# Side-chain edits in a minibinder against a Variovorax DUF3658 protein

The binder covered a largely helical surface on its target, a DUF3658 domain-containing protein from Variovorax. Nonpolar side chains formed the middle of this surface, with charged residues, loops and strands around it.

Target sequence: MTSRFSVDFNELLERDLIMLSQTDFRKDINGSPVLLVEGLPIEVQEDNLYDDGTHEVLFARGVVEANSTGTWSHVKWCCRFDSEGFYDIAGSSVNEEICNTELSPAEGARVAKLSQAELALIDTALLSQVSDDWRKVARVVGMAMLSTRDLPSGVPDAFFAKRVRLLVESGQLESQGDLRRMRFSEIRRTSA

Starting binder, 63 residues: KLKLEVEFDTPTVLFEDENIARAIILLAVSAGRQEVRNVLEEMAKEKGIDVEGQKFRLKVIRE

Predicted structure:
């Protein structure tokens, strides 16, 4: 079983050498502590999410190597990549976690305390972020959450997504795609 | 669990509220990088934090 670590591929010391740790211990991607020793086979990865919604997972196999480069002397351990270097591996479940629109029981209790005035502020914020053009629900929800950040804390994105669904059901918004999945659905102002 | 990592030479106070951090994640996956940066700069300004000229790097990581 090979330990895998989350790293920053902007921290390359050499074309095939990346910074790994300032100390002898580092938690792997599952949170398990690993003792780093010379020659230990490891994997490294970085999840990148770009502005256009593209998801990339950079990955490499290699071995732990002491930092002997003479630079960045506080970095004790590095990963030396094997001959395949690093590359993008397709497929990540990150989008499904982002798309979760179900309220937890604790979240449900928090939103139950919202006044009608606070609900109207949320709906107004959502409506202010739409236009005649299709826009991703995730973008509308994110902007509305930020524009209402002065409301009492504890109003989750799943509740904003619920309000979007209610605005669509009432006919104030048009939708396409699956509204349960904020990144894979779009809304716009209903044409009068 | 997903966690937002934003790199400024500034305190992490911008992301103390979990729902605000979540909102920034939603923008990162659905809006342009300049729009996300504009929002983060306005939030820093409201808190008196100067981020002018600092590098902006936004990534979402799995923990």
């Amino acid at each position: 079983m090979t330990s895998r670590f989350s790293v920053d591929f902007n921290e390359l010391l050499e074309r095939d050498l990346i910074m790994l740790s300032q100390t002898d211990f580092r938690k792997d991607i599952n949170g398990s502590p690993v003792l780093l020793v010379e020659g230990l086979p490891i994997e490294v990865q970085e999840d990148n999410l770009y502005d256009d919604g593209t998801h990339e997972v950079l990955f490499a196999r290699g071995v732990v190597e002491a930092n002997s480069t003479g630079t960045w002397s506080h970095v004790k351990w590095c990963c030396r990549f094997d001959s395949e270097g690093f590359y993008d591996i397709a497929g990540s479940s990150v989008n499904e976690e982002i798309c979760n629109t179900e309220l937890s029981p604790a979240e449900g209790a928090r939103v139950a305390k919202l006044s009608q005035a606070e609900l109207a502020l949320i709906d107004t914020a959502l409506l202010s972020q739409v236009s005649d053009d299709w826009r991703k629900v995730a973008r509308v929800v994110g902007m509305a959450m930020l524009s209402t950040r002065d409301l009492p804390s504890g109003v989750p994105d799943a509740f904003f997504a619920k309000r979007v669904r209610l605005l669509v059901e009432s006919g104030q918004l048009e939708s396409q795609g699956d509204l349960r999945r904020m990144r894979f659905s779009e809304i716009r102002r209903t044409s009068a | 669990k997903l966690k937002l990592e934003v790199e400024f030479d500034t305190p992490t106070v911008l992301f103390e509220d979990e729902n605000i951090a979540r909102a920034i994640i939603l923008l990162a996956v659905s809006a342009g990088r300049q729009e996300v940066r504009n929002v983060l700069e306005e939030m820093a300004k409201e808190k008196g934090i100067d981020v002018e000229g600092q590098k902006f790097r936004l990534k979402v990581i799995r923990e």

The binder's first helix lay against the target helix carrying Ala138 to Leu146. Each variant was compared with the parent sequence, meaning the best design up to that point. All structures and changes in binding were computed, and none was measured.

## Variant 1: L2I

Leu2, in the binder's first strand, rested against target Val94 and Glu97. Isoleucine there was predicted to leave binding about the same, and the parent sequence stayed. The new side chain kept target Val94 and traded Glu97 for Ile98, suggesting that either nonpolar shape fitted.

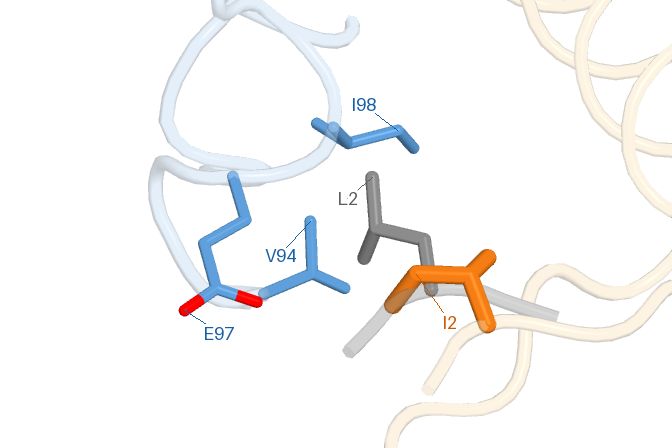
L2I is shown with the old side chain gray, the new one orange, and target Val94, Glu97 and Ile98 blue. In every panel, a dashed line is a polar contact in that particular model; the text follows the consensus of the predictions, so the two can differ.

## Variant 2: R57D and L58R

In the binder's third strand, Arg57 grazed target Asn10, while Leu58 had no lasting partner. Editing both made little difference to predicted binding, and neither edit was kept. Neither new residue engaged the target steadily, which may explain the tolerance, although the binder shifted and lost contacts with target Val94 and Glu97.

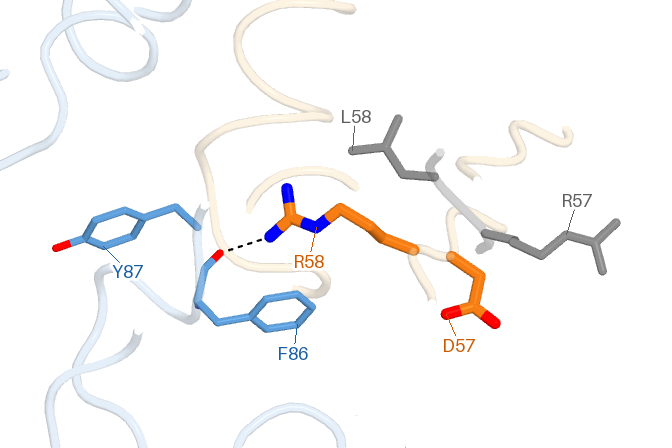
R57D and L58R appear near target Phe86 and Tyr87, with the old binder laid onto the new pose.

## Variant 3: L27R and S30V

Binder Leu27, in the first helix, touched target Arg139, Gly142, Met143 and Leu146. Ser30, in the following loop, lay against target Ala138 and Arg139 and hydrogen-bonded to the latter's backbone. The pair was predicted to impair binding and was dropped. The binder could not be placed reliably. Arginine may have brought charge into a nonpolar patch, and valine lacks a hydroxyl, so either edit could have contributed.

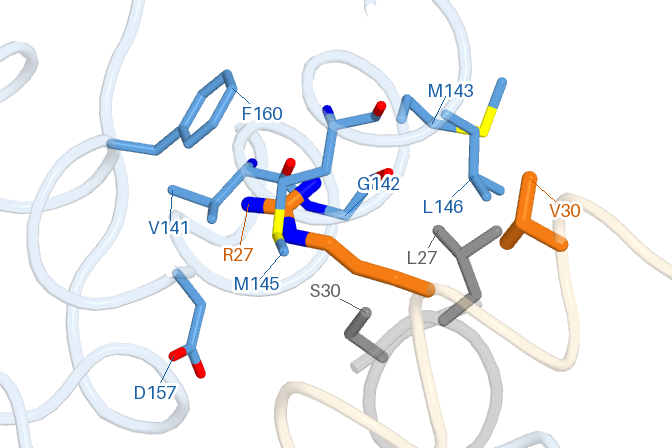
L27R and S30V are laid onto the parent pose near target Gly142, Met143 and Leu146.

## Variant 4: L27R and R57K

Binder Leu27, on the central target helix, was again replaced, now alongside Arg57, which brushed target Asn10. This combination was also predicted to impair binding and was discarded. No trustworthy arrangement emerged. Since R57K conserved charge at a marginal contact, the shared L27R was the likelier cause, though it was never tested alone.

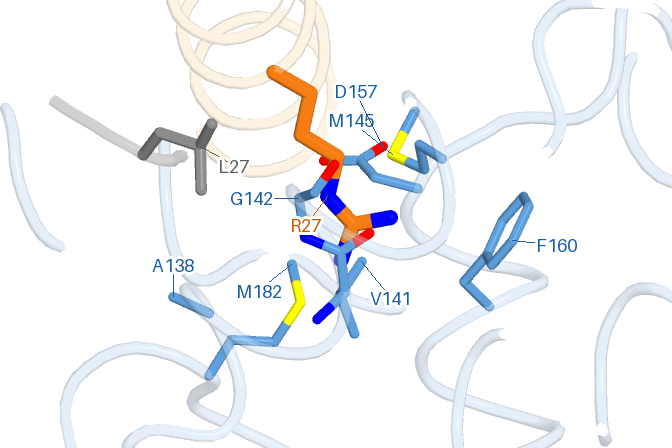
L27R is laid onto the parent pose near target Val141, Gly142 and Met145.

## Variant 5: K1Y and R62L

Near the binder's two ends, Lys1 grazed target Glu97 and Arg62 hydrogen-bonded to target Ser93. Together the edits were predicted to improve binding greatly, giving a new parent sequence. Tyr1 found no steady partner, Leu62 only brushed target Ser93, and the binder shifted. These contacts did not explain the gain, and neither edit could be credited alone.

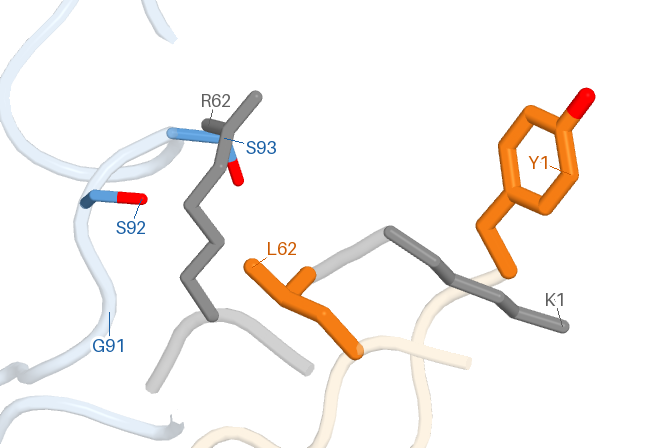
K1Y and R62L are shown with target Gly91, Ser92 and Ser93, the old binder laid onto the new pose.

## Variant 6: I20W

Ile20, in the binder's first helix, leaned on target Arg149. Tryptophan was predicted to impair binding and was not retained. It reached both Leu146 and Arg149 of the target, and contacts formed elsewhere, including a salt bridge from binder Glu42 to target Arg149. The added contacts left the loss unexplained, although the bulky ring may have fitted awkwardly.

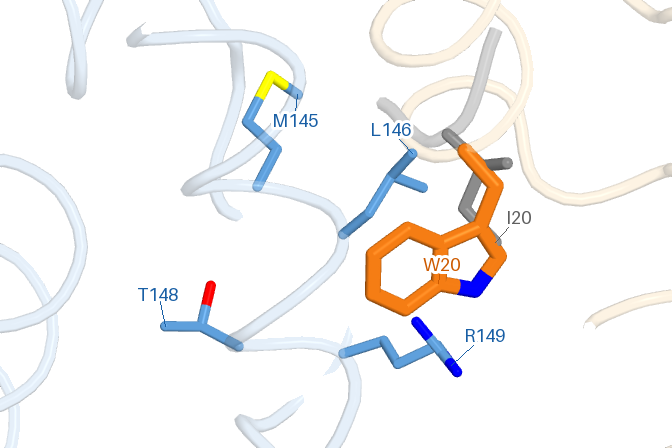
I20W is shown beside target Met145, Leu146, Thr148 and Arg149.

## Variant 7: K59E

Lys59, in the binder's third strand, had no persistent contact with the target. Reversing its charge left predicted binding essentially unchanged, so the parent sequence stood. Glutamate also found no partner, probably because the position faced solvent.

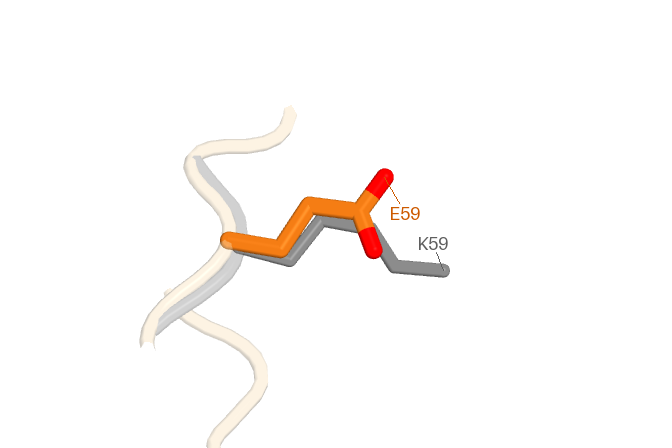
K59E is shown with the old binder laid onto the new pose and no target residue near enough to draw.

## Variant 8: R33I

Arg33, in the binder's second helix, lay against target Glu84 and Tyr87. The edit was predicted to impair binding and was set aside. In a shifted pose, Ile33 met target Asp51 instead, and binder Val39 lost target Met143. A long, positive side chain probably suited the acidic and aromatic pair better than a short, branched one.

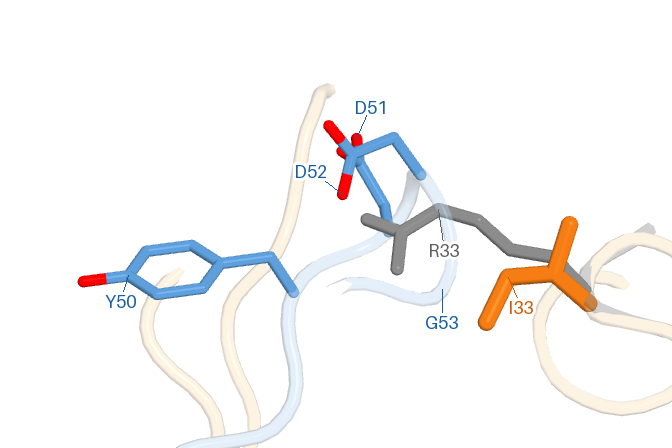
R33I appears near target Tyr50, Asp51 and Asp52, with the old binder laid onto the new pose.

## Variant 9: R22H

From the first helix, binder Arg22 formed a salt bridge with target Asp157 and a hydrogen bond to the backbone of target Ile98. Histidine was predicted to impair binding severely, so arginine stayed. His22 scarcely reached Asp157, and the binder moved. Shorter and mostly neutral, histidine apparently could replace neither interaction.

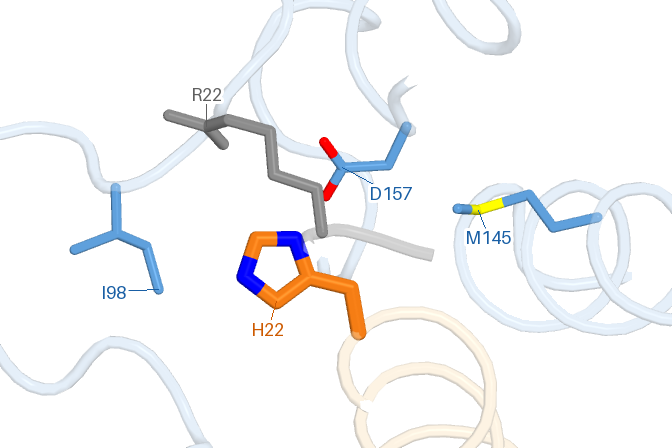
R22H is shown with target Ile98, Met145 and Asp157.

## Variant 10: L26T and R33L

Leu26, in the binder's first helix, nestled among target Ile98, Ala138, Val141, Gly142 and Met182, while binder Arg33 touched target Glu84 and Tyr87. A large impairment of binding was predicted, and both edits were dropped. The modelled placement was too uncertain to assign contacts. Small, polar threonine probably underfilled the nonpolar pocket, but losing Arg33 had already appeared costly by itself.

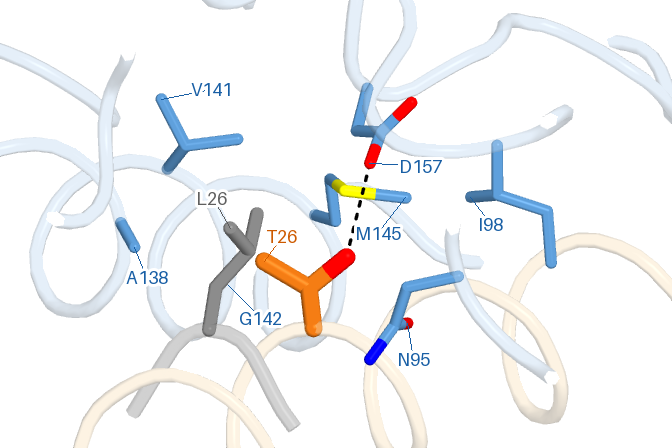
L26T is shown among target Ile98, Ala138, Val141 and Gly142.

## Variant 11: N19M and S30D

Two binder side chains that hydrogen-bonded to target backbone were edited: first-helix Asn19, at Gly154, and loop Ser30, at Arg139. The pair was predicted to impair binding and was not kept. The binder shifted, with Met19 lying along target Gly154, Val155 and Pro156, and Asp30 against target Lys136 and Ala138. The new packing seemingly did not repay the lost hydrogen bonds, though each edit's share was unknown.

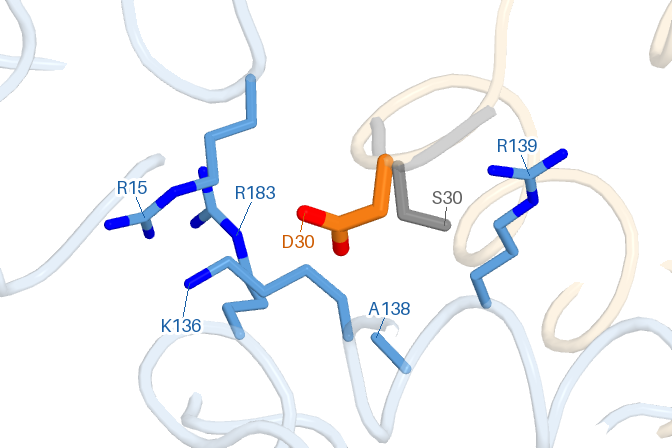
S30D appears near target Lys136, Ala138 and Arg139, with the old binder laid onto the new pose.

## Variant 12: N19L, K55R and F56Q

On the binder, Asn19 bonded to the backbone of target Gly154, loop residue Lys55 had no regular partner, and third-strand Phe56 grazed target Tyr87. The three edits were predicted to impair binding greatly and were discarded. No dependable pose was obtained. Leucine could not supply asparagine's hydrogen bond, and losing phenylalanine may have loosened the binder's own fold.

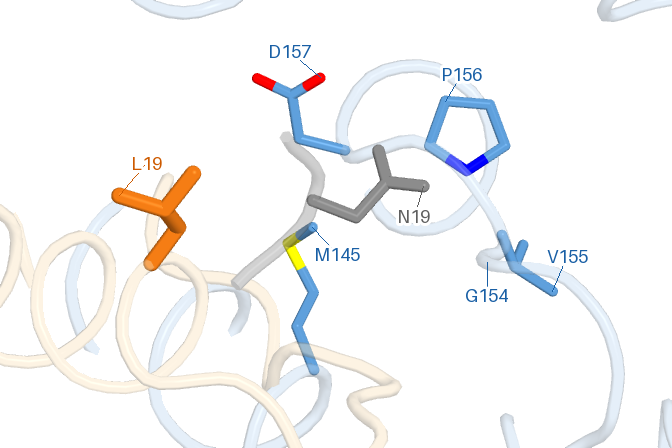
N19L is laid onto the parent pose near target Gly154, Val155 and Pro156.

## Variant 13: G32P

Gly32, in the loop between the binder's helices, made no lasting target contact. Proline was predicted to improve binding and entered the parent sequence. Its ring rested on target Arg139, while binder Gln34 and Arg37 gained hydrogen bonds to the target's Asp51 backbone and Thr54, respectively. Proline plausibly added packing surface while stiffening the loop.

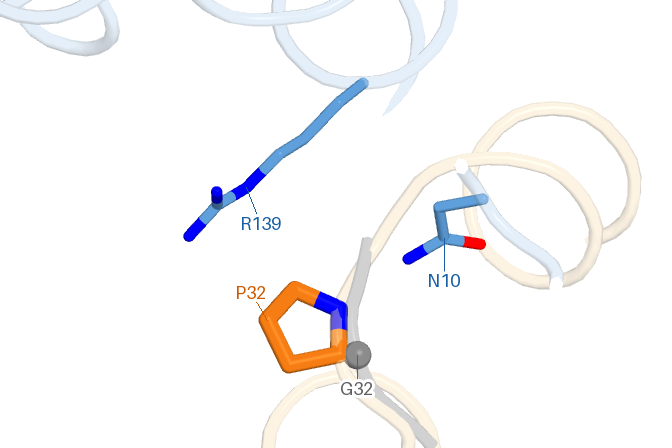
G32P appears near target Asn10 and Arg139, with the old binder laid onto the new pose.

## Variant 14: K55R

Binder Lys55 now brushed target His55 from its loop. With arginine, predicted binding held about level, and lysine stayed. Arg55 had no steady partner, and binder Gln34 and Arg37 lost contacts with target Asp51 and Asp52, suggesting that those contacts contributed little.

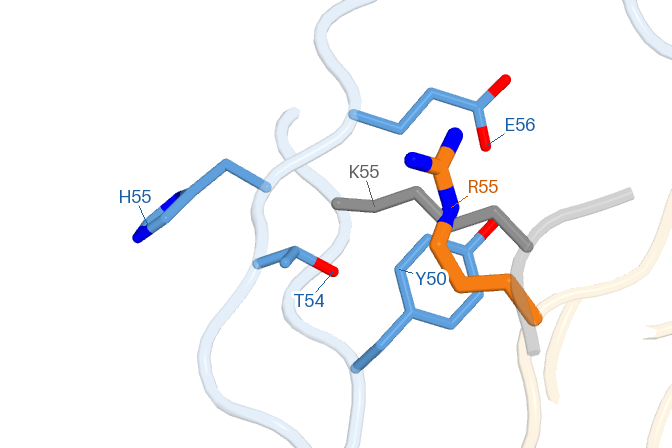
K55R is shown with target Tyr50, Thr54, His55 and Glu56.

## Variant 15: Y1K, E5K and M43L

In the binder's first strand, Tyr1 and Glu5 lacked stable target contacts, while second-helix Met43 lay against target Leu146. The combination was predicted to improve binding and was carried forward. Neither lysine engaged the target steadily, and Leu43 only grazed target Leu146 and Arg149, so the contacts offered no explanation. Altered overall charge or packing within the binder might have helped.

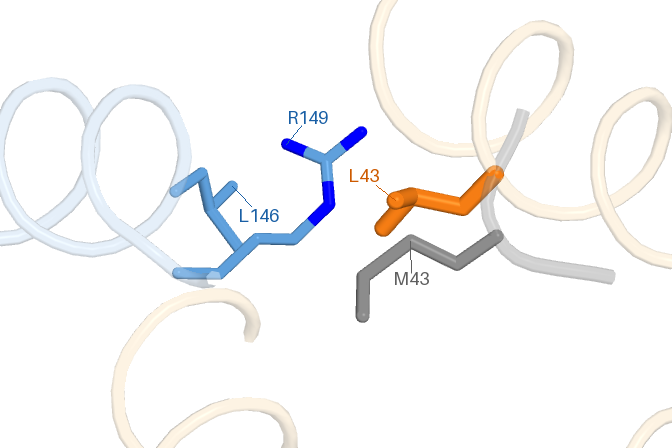
M43L is shown beside target Leu146 and Arg149.

## The final design

Variant 15 was the best design overall: KLKLKVEFDTPTVLFEDENIARAIILLAVSAPRQEVRNVLEELAKEKGIDVEGQKFRLKVILE

With position 1 restored to lysine, it differed from the start by E5K, G32P, M43L and R62L. Together these edits were predicted to improve binding greatly, and the interface was modelled with confidence.

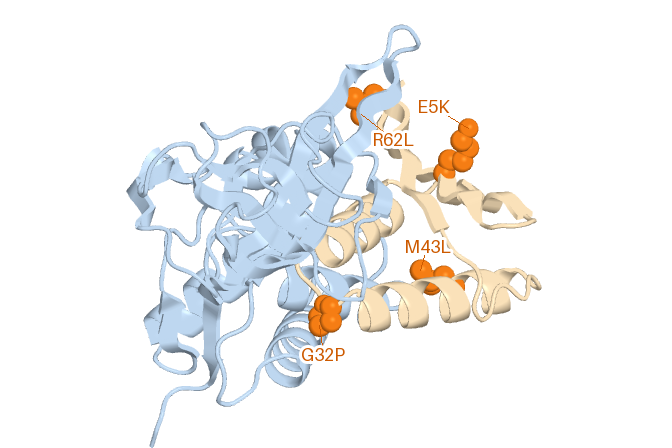
The whole final complex is shown with the target pale blue, the binder pale orange, and the side chains that differ from the start as orange spheres.

## What this target wants from a binder

The predictions favored a nonpolar helix face, with binder Ala23, Leu26 and Leu27 around target Gly142, and binder Ile25 on target Ile98. Beside it they favored arginine at binder position 22, reaching target Asp157, and at position 33, against target Glu84 and Tyr87. Proline suited binder position 32, on target Arg139. Hydrogen-bonding side chains at binder Asn19 and Ser30 also seemed preferred, although that evidence, like that for Leu26 and Leu27, came from combined edits.

The final model also paired binder Glu35, Glu46 and Arg57 with target Arg139, Arg149 and Asp88, respectively, but these salt bridges were never tested individually.

The predictions argued against putting charged or polar residues in the nonpolar center, shortening binder Arg22 or Arg33, or placing tryptophan at position 20. Extra contacts alone did not guarantee better predicted binding.